An aspartate on a strand sits in the middle of the chosen site on ribosomal protein S18-alanine N-acetyltransferase from Pseudoclavibacter alba, with glutamates and a leucine nearby. The binder was a helical miniprotein of 67 residues.

Target sequence: MPALVIREARQDDLAELMRLERESFPLDAWSDTTMRRTIASPHSRMLVIDTSEPGTEPALRGYASVLAAQGSGEADVETINIDPVVRRGGWATRLLAELSTWAAERGAKQLFLEVRANGDAAIRLYESLTFEEIGRRANYYRAEGQDAIVMRASIQDVIARAEQRLIARATEPEREAMEDMQS

Starting binder: MRPGFPPERYIRQIARLFQALLRHPRADPERVRRFGEEFQRLLRGPPDREAYEDLLERLADAYDALQ

Predicted structure:
Amino acid sequence: MPALVIREARQDDLAELMRLERESFPLDAWSDTTMRRTIASPHSRMLVIDTSEPGTEPALRGYASVLAAQGSGEADVETINIDPVVRRGGWATRLLAELSTWAAERGAKQLFLEVRANGDAAIRLYESLTFEEIGRRANYYRAEGQDAIVMRASIQDVIARAEQRLIARATEPEREAMEDMQS
Amino acid sequence: MRPGFPPERYIRQIARLFQALLRHPRADPERVRRFGEEFQRLLRGPPDREAYEDLLERLADAYDALQ
């Protein structure tokens, strides 16, 4: 595997982001406009998993974005997408840790997300990071006919638990990888 | 958030930013009132994700400008 690096998204990433987006969400992908707007927003931060090597074409293996407007005191996961070929590597946990740290610097105390009610692997991942269900929204994912579960965590608890899990992965990677699944 | 209804985060963050602006000593009360009217119209109308995103961004920009 080429080296994987987490870095801020740039507008030049749009083609790769939209490729991943359409592959992962063929029925309800974000538009190019929504992706460009999210990359540019000062109230959100988007990180990418970059697998590019020097002297080769750029390639991405995932991305995530958190919204944390100053003054709100809260943050929300806008999207998170990990290419299946790099799942089980703790990348969702790494993205959430960095984005949560950024959101905390902006004054956020709690982190919210919506997840498909039938997304057992994603729900287990979020629970492992201290998220708890606080509500449900009927038919939120209309293209799929699925309810959303609304989950919430203390942002400091997410940061601390993510660090613990990443340390554990460095010493026992096979066990930790079984828990890092999307959907 | 794959195209569809306004996610709960927009509604929640808009409401909290609106309250922060209402309480801010330097916020223009007429501008804050117009934000509130726009929010109420969006809540009563058909879902419009882009309109919620735009309102959130404008509220957040207004708050940042007072810092």
């Amino acid at each position: 595997m080429p080296a994987l690096v987490i870095r801020e998204a740039r507008q030049d990433d749009l083609a790769e982001l939209m490729r991943l987006e359409r592959e992962s969400f063929p029925l309800d992908a974000w538009s190019d406009t929504t992706m460009r707007r999210t990359i540019a927003s000062p109230h959100s931060r988007m990180l990418v998993i970059d697998t590019s090597e020097p002297g080769t074409e750029p390639a991405l293996r995932g991305y995530a974005s958190v919204l944390a407007a100053q003054g709100s005191g809260e943050a929300d996961v806008e999207t998170i997408n990990i290419d299946p070929v790099v799942r089980r590597g703790g990348w969702a946990t790494r993205l959430l840790a960095e984005l949560s740290t950024w959101a905390a610097e902006r004054g956020a105390k709690q982190l919210f997300l919506e997840v498909r009610a039938n997304g057992d692997a994603a729900i287990r991942l979020y629970e492992s990071l201290t998220f708890e269900e606080i509500g449900r929204r009927a038919n939120y994912y209309r293209a799929e006919g699925q309810d959303a579960i609304v989950m919430r965590a203390s942002i400091q608890d997410v940061i601390a638990r993510a660090e613990q899990r990443l340390i554990a992965r460095a010493t026992e990677p096979e066990r930790e990888a079984m828990e890092d699944m999307q959907s | 958030m794959r195209p569809g209804f306004p996610p709960e985060r927009y509604i929640r963050q808009i409401a909290r930013l609106f309250q922060a602006l209402l309480r801010h000593p330097r916020a223009d009360p007429e501008r804050v009132r117009r934000f509130g009217e726009e929010f109420q119209r969006l809540l009563r109308g058909p879902p419009d994700r882009e309109a919620y995103e735009d309102l959130l961004e404008r509220l957040a920009d207004a708050y940042d400008a007072l810092q």

The structures and the effects on binding were all computed with a model, not measured.

At the start, the binder's first helix presented Arg9, Arg12 and Gln13 to that aspartate, the target's Asp76. Its third helix ran past target Arg37, His43 and Leu67. Each round tested replacements in the binder against the best design so far, called the reference.

Round 1 combined R2N and A60N, and predicted affinity was lower. In the binder's opening loop, Arg2 had formed a salt bridge with target Glu21, while Ala60 in the third helix had rested against target His43. The variant could not be placed reliably, so neither replacement could be singled out. The starting design remained the reference.

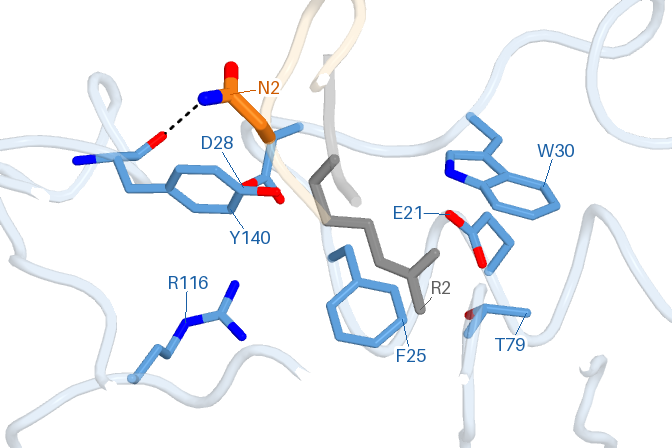
R2N near target Glu21, Phe25 and Asp28, with the old side chain gray, the new one orange and target residues blue. Only one of the repeated predictions is pictured each time, with dashes for its possible hydrogen bonds; the text follows the consensus of the predictions, so the two can differ.

Round 2 introduced E8G and E53Y, and the modelled interface improved. Position 8, in the first helix, only grazed target Glu114 and Arg137 before and after. In the third helix, Tyr53 lay against target Arg37, where Glu53 had made a salt bridge. An aromatic ring can pair well with arginine, but the two effects were not separated. Both replacements entered the reference.

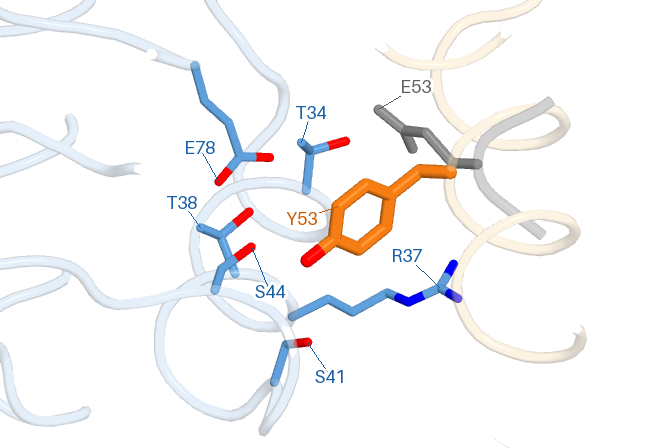
E53Y beside target Thr34, Arg37 and Thr38.

In round 3, G8L was superior by the score. Where glycine had hardly reached the target, leucine nestled against its Glu114, Arg137 and Tyr140, and the binder backbone hydrogen-bonded to Tyr140. Binder Arg12 also switched a salt bridge from target Glu74 to Glu114. Leucine probably covered the nonpolar parts of these side chains while steadying the helix. It was kept.

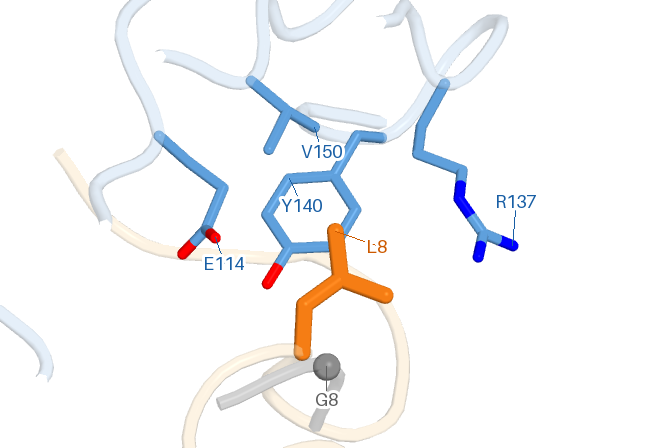
G8L among target Glu114, Arg137 and Tyr140.

Round 4 paired M1Y with R2W, and the predicted effect was negative. Met1 had touched target Glu114, but Tyr1 found no lasting partner. Trp2 lay against target Arg142, away from the arginine's old neighbors Glu21, Phe25, Asp28 and Trp30. Binder Leu8 also lost its packing with target Tyr140. The pair was discarded.

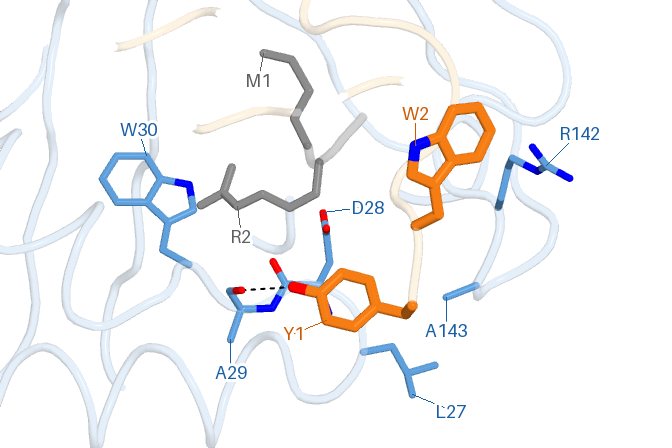
R2W and M1Y near target Asp28, Trp30 and Arg142, with the old binder overlaid on the new pose.

Round 5 tested R2Y alone, and predicted affinity was about the same. Tyrosine gave up the salt bridge to target Glu21 and the neighboring contacts, merely brushing target Arg142. The interactions of Arg2 therefore appeared dispensable. The reference was unchanged.

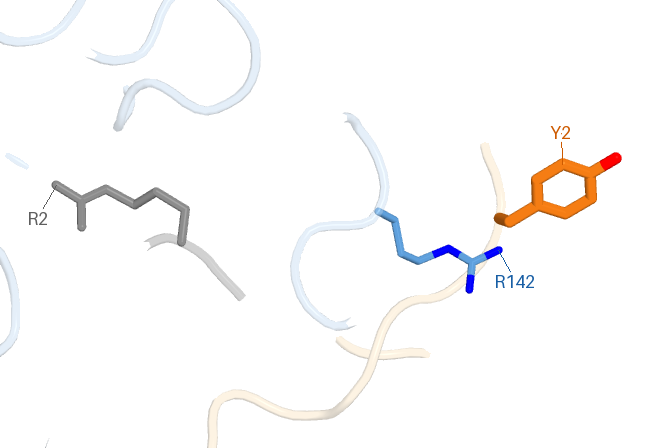
R2Y near target Arg142, with the old binder overlaid on the new pose.

With R2K and Q13E in round 6, the binder was far less likely to bind, by the model. No dependable pose emerged. Gln13 had hydrogen-bonded to target Ser72, Asp76 and the backbone of Leu67 and Glu74. Glutamate cannot donate such bonds and would bring negative charge toward Asp76. Since position 2 had tolerated tyrosine, Q13E was the likelier cause, though it was not isolated. Both were dropped.

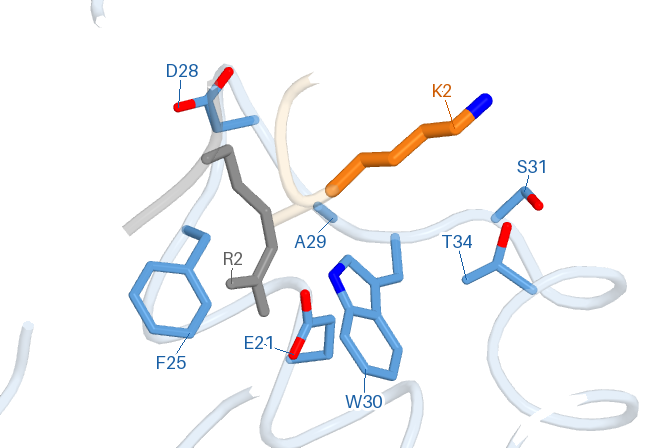
R2K near target Glu21, Phe25 and Asp28, with the variant overlaid on the earlier pose.

Round 7 brought M1Y together with L8W, and the modelled interface deteriorated sharply. Tyr1 again made no persistent contact. Trp8 lay against target Phe112, Arg137 and Val150, abandoning the leucine's contacts with Glu114 and Tyr140, and binder Arg12 lost its salt bridge to Glu114. The ring may have been too bulky, although M1Y could have contributed. Neither was retained.

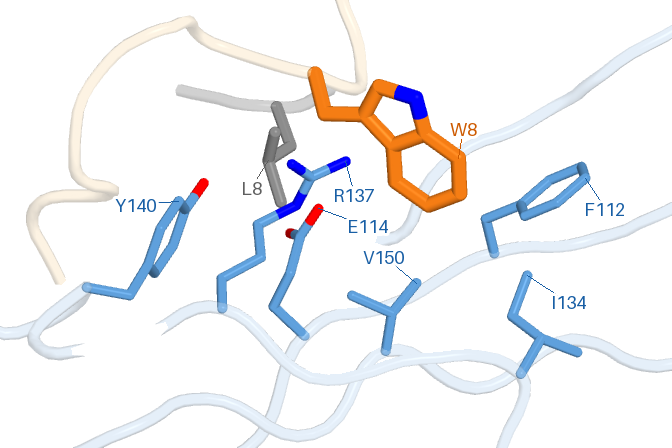
L8W among target Phe112, Arg137, Tyr140 and Val150.

In round 8, E57W was far inferior by the score. The third-helix glutamate had formed a salt bridge with target Arg37, whereas tryptophan spread across Arg37, Ser41, Pro42 and His43. In this setting, the wider contact apparently did not make up for the lost charge pair. Glu57 stayed.

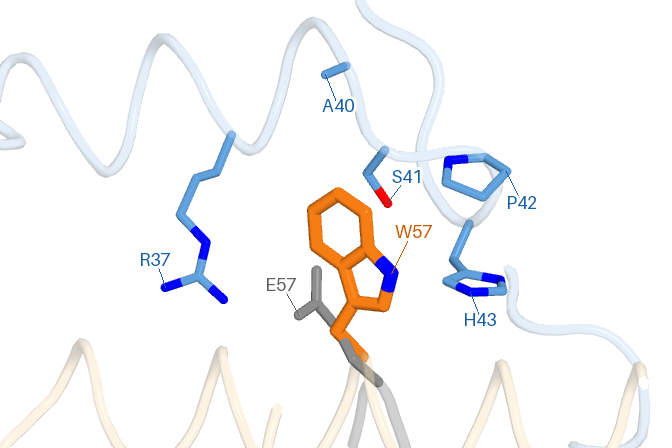
E57W beside target Arg37, Ser41, Pro42 and His43.

Round 9 made the replacement L56Y, and predicted affinity was higher. Leucine, in the third helix, had touched target Leu67. Tyrosine preserved that contact, extended it to His43 and Ala69, and hydrogen-bonded to the backbone of both. Binder Arg9 and Tyr10 gained hydrogen bonds to target Glu78, while binder Asp54 lost its salt bridge to target Arg37. A ring tipped with a hydroxyl seemed well suited to this nonpolar patch edged by backbone groups. Tyr56 joined the reference.

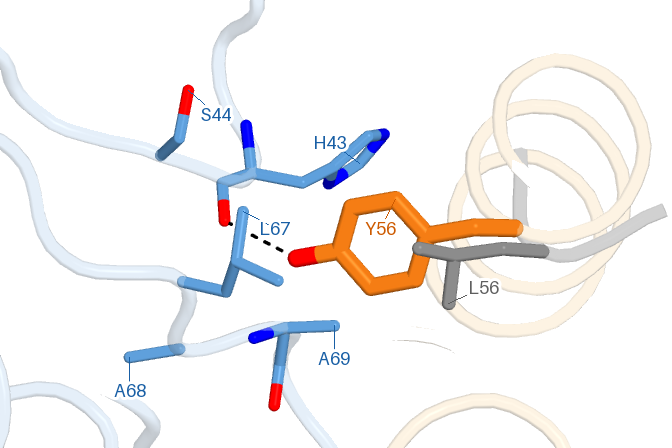
L56Y among target His43, Leu67 and Ala69.

For E50M and Y63E in round 10, the predicted effect was strongly negative. At opposite ends of the third helix, Glu50 had bonded to target Thr34 and Arg37, and Tyr63 had covered target Gln70 and Gly71. The variant had no trustworthy pose. Losing either the charge or the ring could have been responsible, and both replacements were rejected.

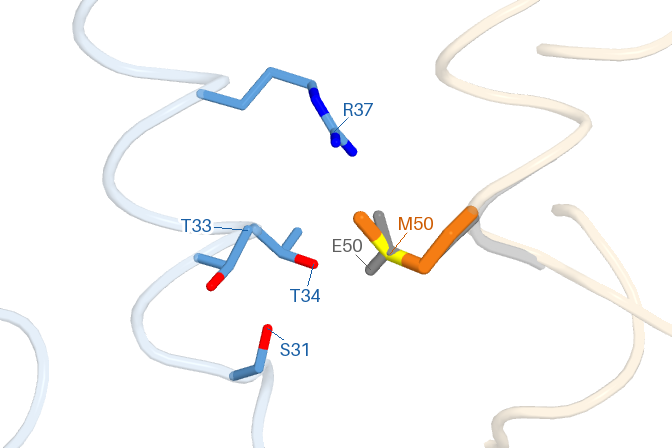
E50M near target Ser31, Thr34 and Arg37, with the variant overlaid on the earlier pose.

Round 11 returned to E57W, now alongside Tyr56, and the predicted effect was neutral. In this reference Glu57 hydrogen-bonded to target Ser41 instead of pairing with Arg37. Tryptophan leaned on Arg37, and binder Asp54 regained its salt bridge there. The replacement perhaps cost less because Glu57 no longer had a charge pair to lose. It was not adopted.

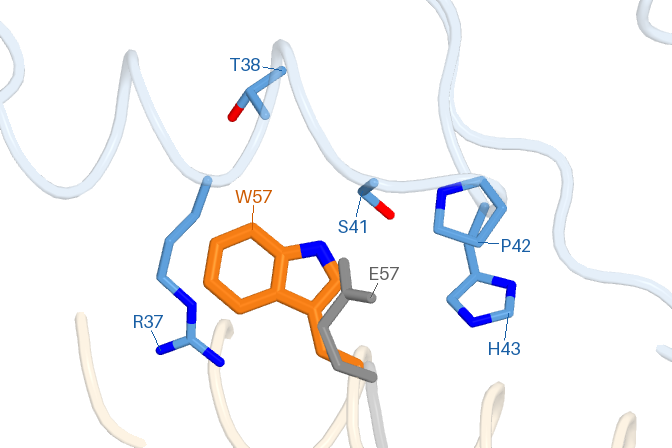
E57W near target Arg37, Ser41 and His43.

In round 12, Y53T was comparable by the score. Tyrosine had rested on target Thr34 and Arg37, while the shorter threonine scarcely reached Arg37. The ring thus seemed inessential by this stage, a caution against crediting it with the gain in round 2. The reference kept Tyr53.

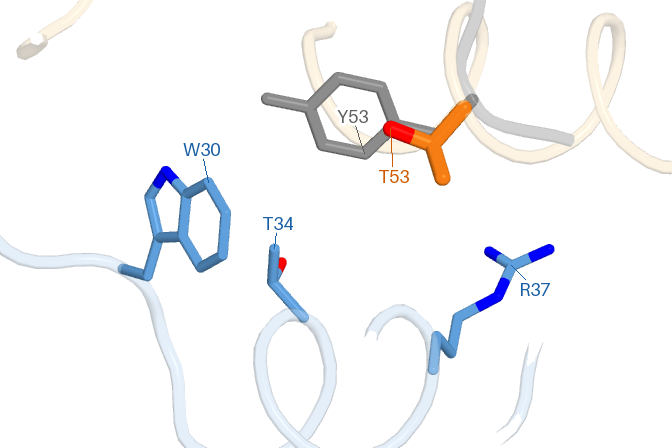
Y53T near target Trp30, Thr34 and Arg37.

Round 13 tested L17E, and predicted affinity was much lower. Leu17, in the first helix, had lain against Ala69 and Ser72 in a target loop. With glutamate, the model could not settle on a pose. A carboxylate would probably be partly buried there with no positive partner. Leucine was retained.

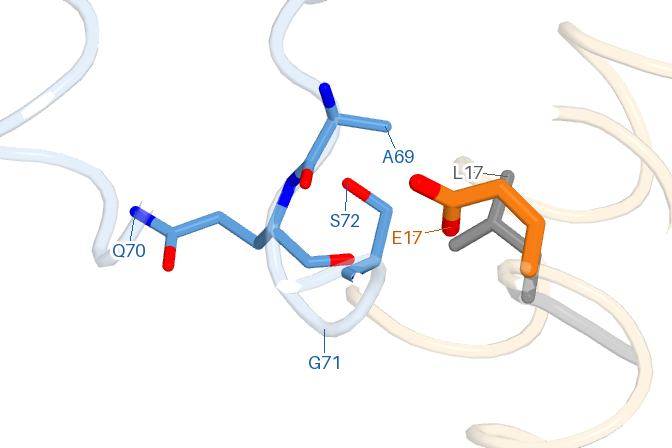
L17E beside target Ala69, Gly71 and Ser72, with the variant overlaid on the earlier pose.

With D61N in round 14, the modelled interface held steady. Asparagine made a hydrogen bond from the third helix to target His43, just as aspartate had. This suggested that the contact needed a polar group but not a charge. Asp61 remained.

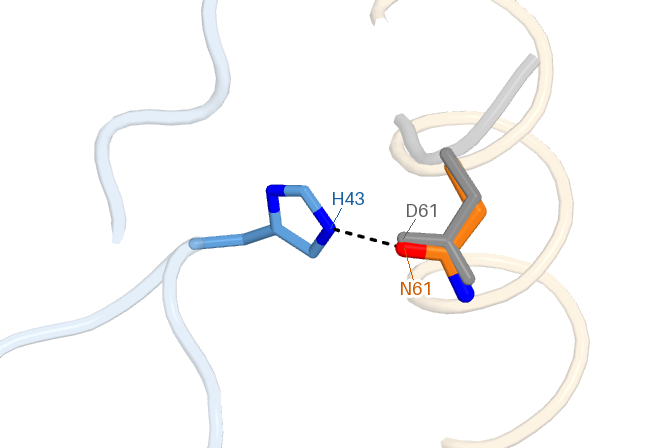
D61N beside target His43.

Round 15 combined M1E and A60V, and the variant was far inferior by the score. Met1 had touched target Val77 and Ser183, and Ala60 had sat against target His43. No reliable pose was found. Both variants that enlarged Ala60 had now behaved this way, hinting at tight space, but each carried a second replacement. The pair was set aside.

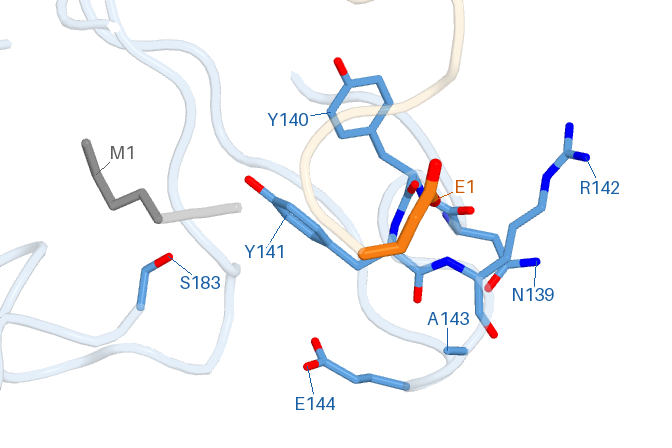
M1E near target Tyr140, Arg142 and Ser183, with the variant overlaid on the earlier pose.

After Y10F and D64E in round 16, the binder was less likely to bind, by the model. Phe10, in the first helix, still touched target Leu67 but lacked the tyrosine's hydrogen bond to Glu78. Binder Arg9 also lost its bond to that residue's backbone. Glu64 formed a salt bridge with target Arg106, where Asp64 had only skimmed His43 and Gln70. The missing hydroxyl was a plausible but unproven cause. Neither replacement was kept.

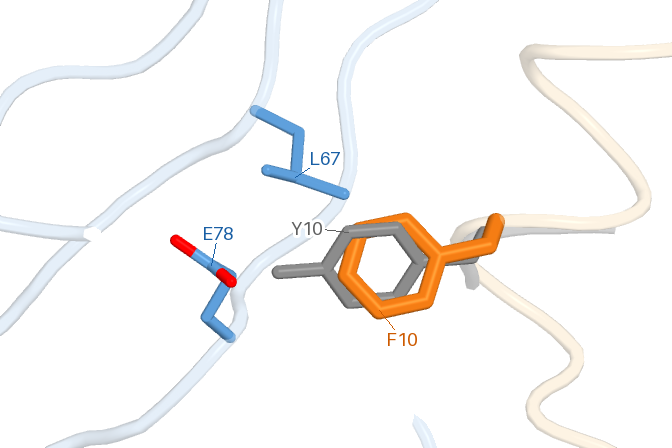
Y10F beside target Leu67 and Glu78.

Round 17 introduced R2H and R16T, and predicted affinity was essentially unchanged. His2 hydrogen-bonded to target Glu21 and Trp30 in place of the arginine's salt bridge to Glu21. Thr16, in the first helix, stayed against target Ser72 and Glu74 but lost the charge pair with Glu74. A new salt bridge between binder Arg49 and target Asp28 may have compensated. The reference stood.

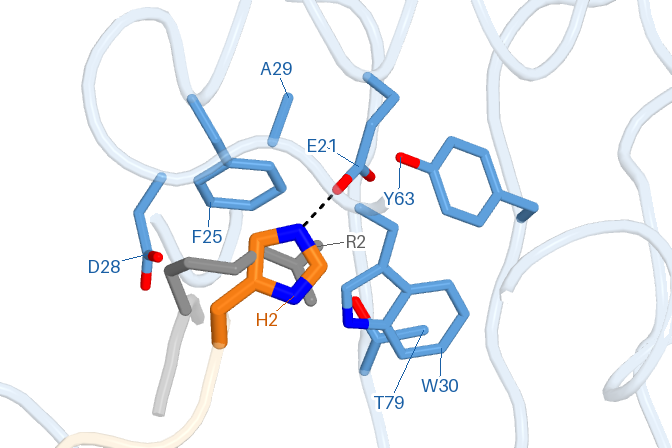
R2H among target Glu21, Phe25, Asp28 and Trp30.

Round 18 paired F5R with R9A, and the modelled interface improved. In the opening loop, Phe5 had hardly met target Tyr140, whereas Arg5 lay against Tyr140 and Tyr141 and formed a salt bridge with target Asp28. Ala9 kept contact with target Asp76 but surrendered the arginine's links to Leu67, Glu78 and Glu114. Binder Arg12 now packed against Asp76 as well. The new loop contacts may have outweighed the losses, or alanine may have relieved crowding. Both replacements were carried forward.

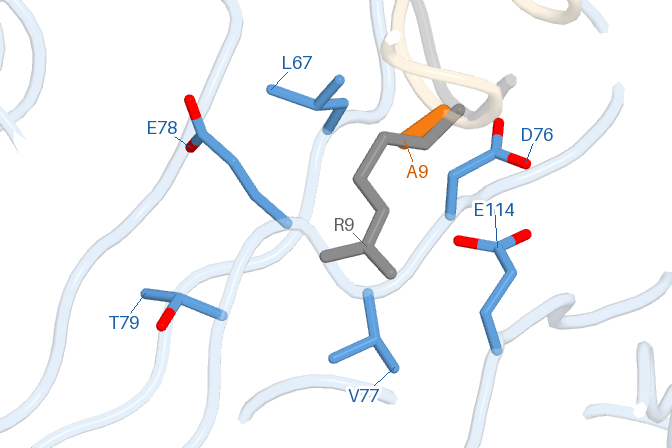
R9A near target Leu67, Asp76, Glu78 and Glu114.

This was the best design overall, differing from the start by F5R, E8L, R9A, E53Y and L56Y. It was far superior by the score, and its interface was predicted with confidence.

Final binder: MRPGRPPLAYIRQIARLFQALLRHPRADPERVRRFGEEFQRLLRGPPDREAYYDLYERLADAYDALQ

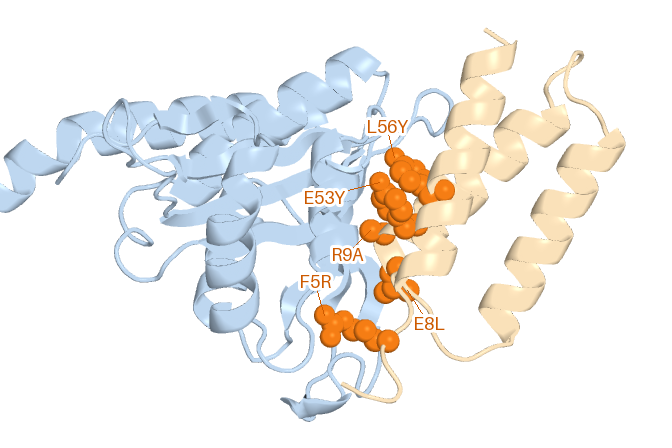
The whole final complex, with the target pale blue, the binder pale orange and the side chains that differ from the start as orange spheres.

For this target, the predictions favor a first helix that offers hydrogen-bond donors and positive charge to the acidic strands. Binder Gln13 and Arg12 served target Asp76, and binder Tyr10 served target Glu78. Nonpolar side chains belong on either side, with leucine at position 8 against target Glu114, Arg137 and Tyr140, and leucine at 17 against the target loop around Ala69. On the third helix, the clearest preference is tyrosine at 56, which combines packing on target Leu67 with backbone hydrogen bonds. Arginine at 5 and alanine at 9 are favored as a pair, while positions 2, 16, 53 and 61 appear more tolerant.

The predictions argue against glutamate at 17, and against tryptophan at 57 when it displaces a salt bridge to target Arg37. On the weaker evidence of paired replacements, they also discourage an acid at 13, a bulky ring at 8, a larger side chain at 60, removing the hydroxyl at 10, and giving up Glu50 and Tyr63 together.